Minibinder mutants against a bacterial peptide ABC transporter substrate-binding protein

Target sequence: MTQAISEPDWKLFRHLHAVALDRFCYRVLAEVNRITADSSLTHHARYLEVVKLVDRRDRECAELFDDLRRSTALLQLARIRSLDLVTDEEFAQFSPETRGVVESILEIRSD

Starting binder sequence: QDYRQVLADLKELGEYLFNADQEGDGANAFNEAEQDAFLDRLDELGKKVKFAEAAGAAGEISAALANKIIRIYMSIRTLFKFLFGRLNQ

Every structure and outcome here is a computed prediction, and none has been checked by experiment.

1. Q: What does F18Y/K68R do to the starting binder, the first working design? A: The modelled interaction is about the same, so neither mutation is kept. In helix 1, Y18 still packs on target I105 and R109 but loses target L75 and I108. In helix 3, R68 preserves the salt bridge to target E107, while its hydrogen bond moves from target S110 to the backbone of target D111.

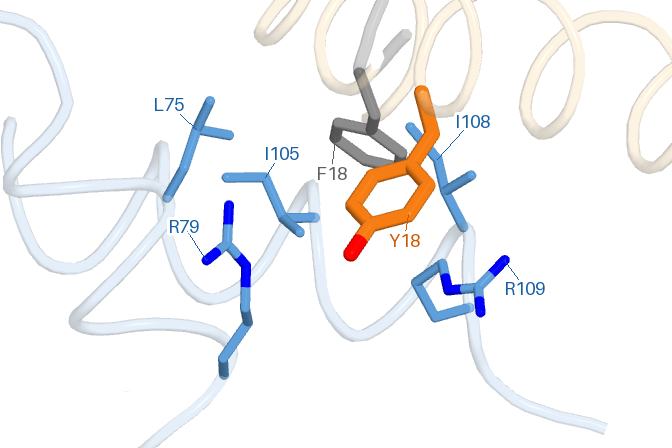
F18Y beside target L75, I105, I108 and R109, with the old side chain gray, the new one orange and target residues blue. Each close-up shows one of several predicted models, with close polar atoms joined by dashes; the discussion ignores those that don't recur across predictions.

2. Q: How does S75F/I76V, in helix 3, fare? A: It comes out far behind in the prediction and is dropped. Binder S75 originally sits against target S104, E107 and I108, and binder I76 against target I108. The mutant cannot be placed reliably. A bulky ring at position 75 may not fit, though either mutation could contribute.

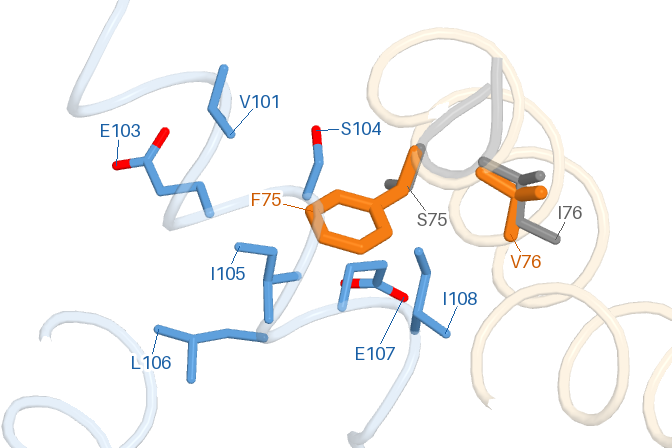
S75F/I76V laid onto the earlier design's pose, near target S104, E107 and I108.

3. Q: What happens with K11L/F18L? A: The prediction hardly moves, and the working design stays. L11 cannot make the lysine's hydrogen bonds to the backbone of target I108 and S110. L18 keeps target I105, I108 and R109 but loses target L75. Binder N19 gains a hydrogen bond to target R109, which may offset the losses.

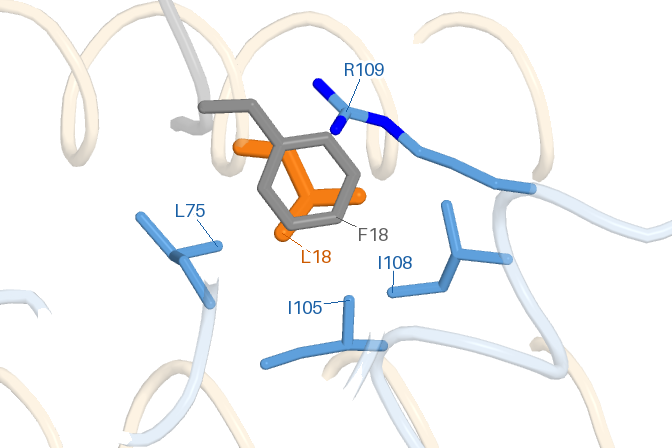
F18L with target L75, I105, I108 and R109.

4. Q: What is the effect of E23S? A: The mutant comes out level in the prediction and is not kept. Neither side chain at this helix 1 position makes lasting contact with the target, which probably explains why removing the charge matters little.

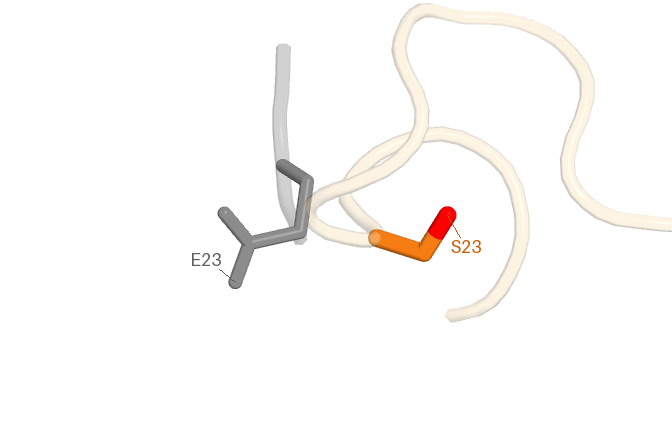
E23S with the old binder laid onto the new pose and no target residue near enough to draw.

5. Q: How does S75Q/F82T compare? A: The modelled interaction gets much weaker, and both mutations are discarded. In the working design, binder F82 in helix 3 packs on target Q3, L74 and V101. The mutant has no dependable pose, so losing that ring and enlarging residue 75 are both possible causes.

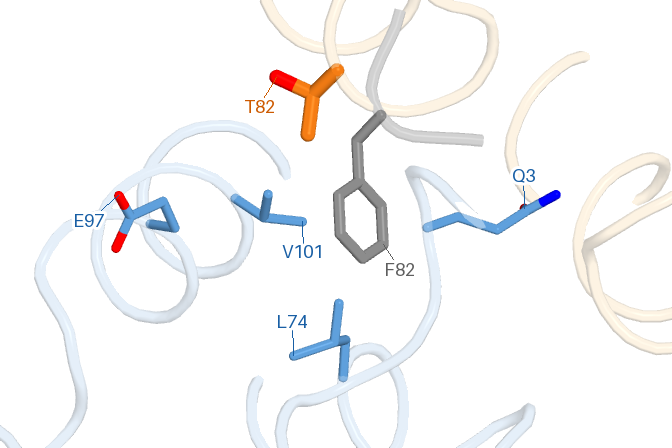
F82T with target Q3, L74, E97 and V101.

6. Q: What does S75Q do alone? A: It also falls far behind in the prediction and is rejected. Again no trustworthy pose emerges, so this mutation is damaging even with binder F82 intact. Both glutamine and phenylalanine are larger than serine, suggesting there is little room against target S104, E107 and I108.

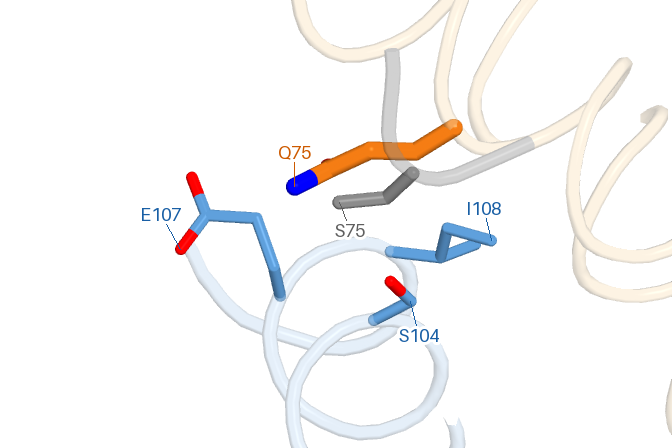
S75Q with target S104, E107 and I108.

7. Q: What follows from R71K, in helix 3? A: Predicted binding is essentially unchanged, and arginine stays. Binder R71 both packs on target E107 and forms a salt bridge with it. K71 retains the packing and the positive charge without the bridge, so that particular bond seems dispensable.

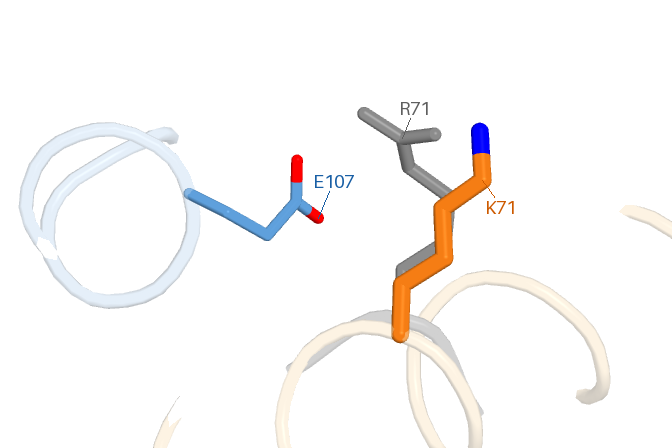
R71K beside target E107.

8. Q: How does R71D fare? A: The modelled interaction gets weaker, so the mutation is dropped. D71 still packs on target E107, but two negative charges now sit close together where the salt bridge was. Since lysine loses the bridge at no clear cost, the reversed charge is the likelier cause.

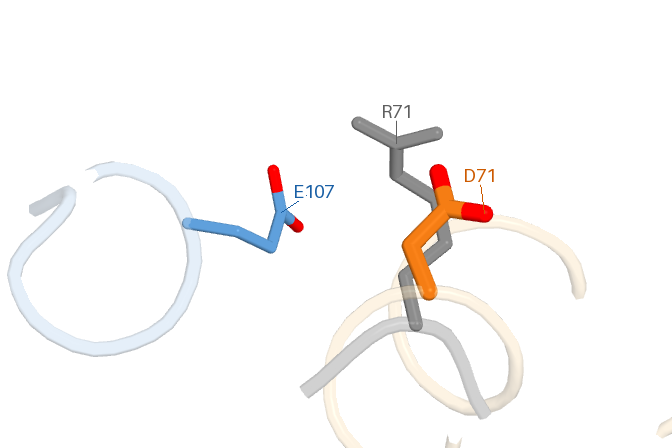
R71D beside target E107.

9. Q: What does G24Y/I76L do? A: It ties with the working design in the prediction and is set aside. Binder G24, in helix 1, only grazes target R69 and T72, and Y24 finds no consistent partner. L76 rests on target I108 as isoleucine does, suggesting that either hydrophobic shape serves.

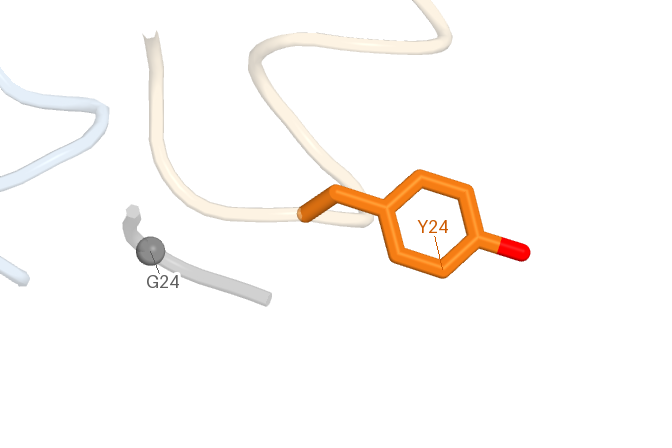
G24Y with the old binder laid onto the new pose and no target residue within drawing range.

10. Q: What happens with F82V/L83I, in helix 3? A: The mutant comes out behind in the prediction and is not kept. V82 holds target V101 but loses target Q3 and L74, while residue 83 only brushes the target's N-terminus before and after. Binder D21, T78 and L79 lose their packing, although binder K68 gains some on target S110. Losing the large ring is a plausible cause, but it is not isolated.

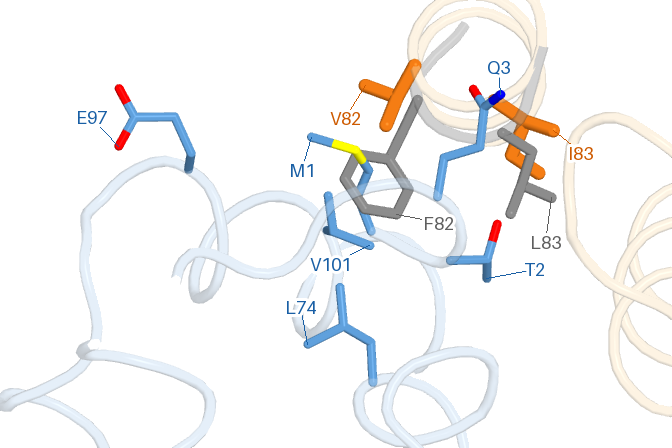
F82V/L83I with target M1, T2, Q3, L74, E97 and V101.

11. Q: How does D25R/R71E compare? A: The modelled interaction weakens, and the working design stands. Binder loop residue 25 loses its faint contact with target S71. E71 gives up the packing and salt bridge with target E107 and only skims target S104, while binder F18 loses target I108. As with R71D, a negative charge at position 71 may be responsible, though D25R could contribute.

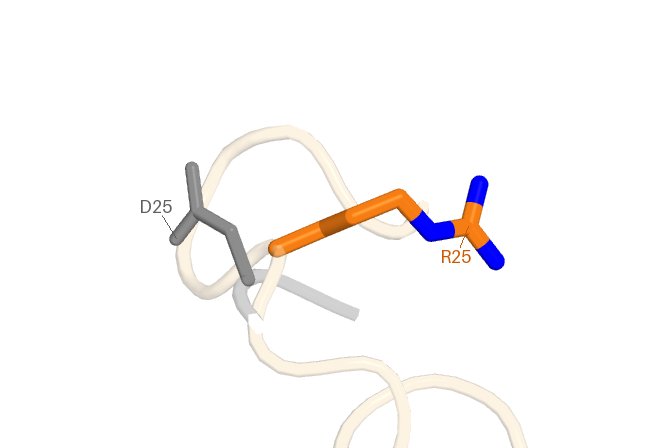
D25R with the old binder laid onto the new pose and no target residue close enough to show.

12. Q: What is the effect of L83Y? A: The prediction shows no real change, so leucine stays. Binder L83 lightly touches target M1, T2 and Q3, whereas Y83 makes a backbone hydrogen bond with target T2. A bond so near the end of a chain may add little.

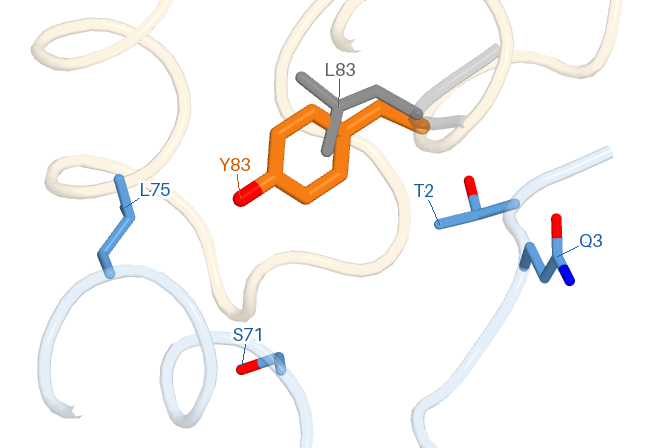
L83Y with target T2, Q3, S71 and L75.

13. Q: What does L79I, in helix 3, do? A: The modelled interaction gets stronger, and this mutant becomes the working design. Binder L79 packs on target I105, while I79 reaches target S104 as well. Branching closer to the backbone may fit this target helix better. Binder K68 gains a hydrogen bond to the backbone of target E107, and binder F82 gains packing on target E97. Binder D21 and S75 lose packing on target L75 and E107, respectively.

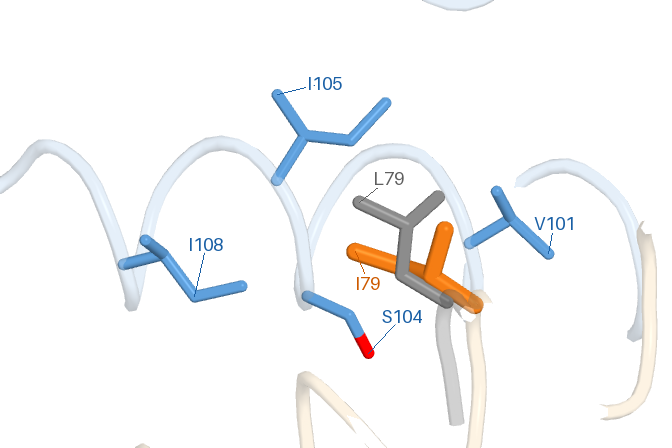
L79I with target V101, S104, I105 and I108.

14. Q: How does T78A fare? A: It draws level in the prediction and is not carried forward. Binder T78, in helix 3, lies against target S104, which the shorter alanine scarcely reaches. That packing appears to contribute little.

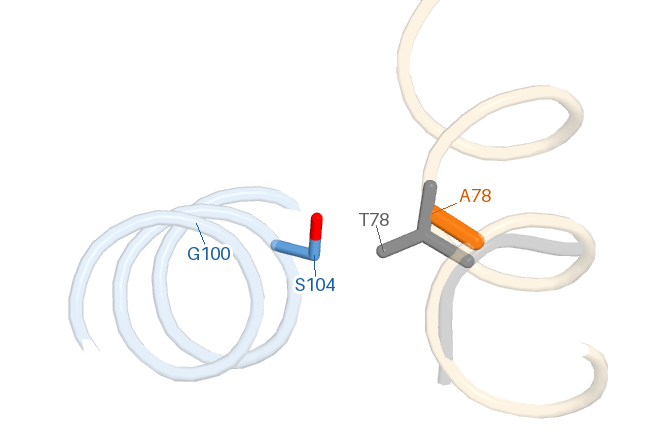
T78A with target G100 and S104.

15. Q: What happens with F18L/I72V? A: The mutant comes out ahead in the prediction, and both mutations join the working design. L18 keeps target L75, I105 and R109 but loses target I108. In helix 3, V72 only grazes target E107 and I108, where isoleucine packs, and binder S75 regains target E107. Smaller side chains may let the helices settle together, but the contacts do not clearly explain the gain, and neither mutation is tested alone.

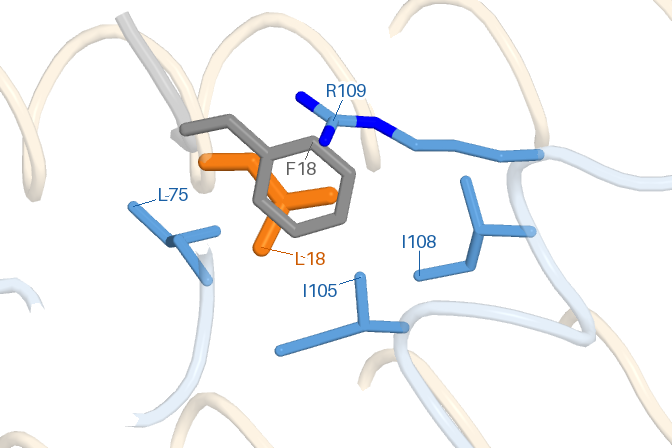
F18L beside target L75, I105, I108 and R109.

16. Q: How does D21L/L83Y compare? A: The modelled interaction strengthens, and both mutations are kept. In helix 1, D21 brushes target L75, and L21 brushes target T72 too. The light contacts of binder residue 83 shift from the target's N-terminus to target S71, L74 and L75. Binder L18 gains packing on target I108 and binder T78 on target V101, while binder E15 loses packing on target R109 and binder F82 on target Q3. Removing a charge and adding a ring may suit the target's two leucines. L83Y alone makes no difference in an earlier design, which hints at a role for D21L without establishing it.

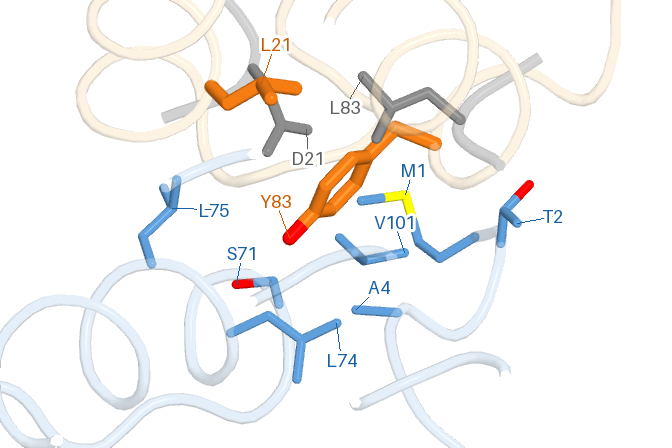
D21L/L83Y with target M1, T2, S71, L74 and L75.

The best design overall carries F18L/D21L/I72V/L79I/L83Y and comes out far ahead of the start in the prediction.

Final binder sequence: QDYRQVLADLKELGEYLLNALQEGDGANAFNEAEQDAFLDRLDELGKKVKFAEAAGAAGEISAALANKIIRVYMSIRTIFKFYFGRLNQ

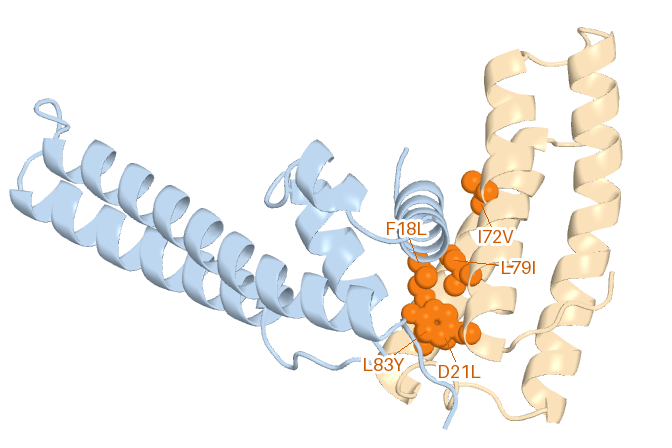
The whole final complex, with the target pale blue, the binder pale orange and side chains that differ from the start as orange spheres.

The predictions favor a binder whose helices 1 and 3 fit closely against target V101, S104, I105, E107, I108 and R109. In helix 3, they favor a small serine at 75, isoleucine or leucine at 76, isoleucine at 79 and phenylalanine at 82, which in the final model packs on target A4, I5, L74, E97 and V101. Leucine at 18 with valine at 72, and leucine at 21 with tyrosine at 83, are supported as pairs.

Around this core, the predictions favor complementary charges. In the final model, binder K68 and R71 pair with target E107, binder E15 with target R109, and binder D25 with target R69. Either lysine or arginine appears acceptable at binder positions 68 and 71, and positions 11, 23, 24 and 78 tolerate the mutations tried. The predictions weigh most heavily against a larger side chain at 75. They also disfavor a negative charge at 71 and, less certainly, a small side chain in place of the ring at 82.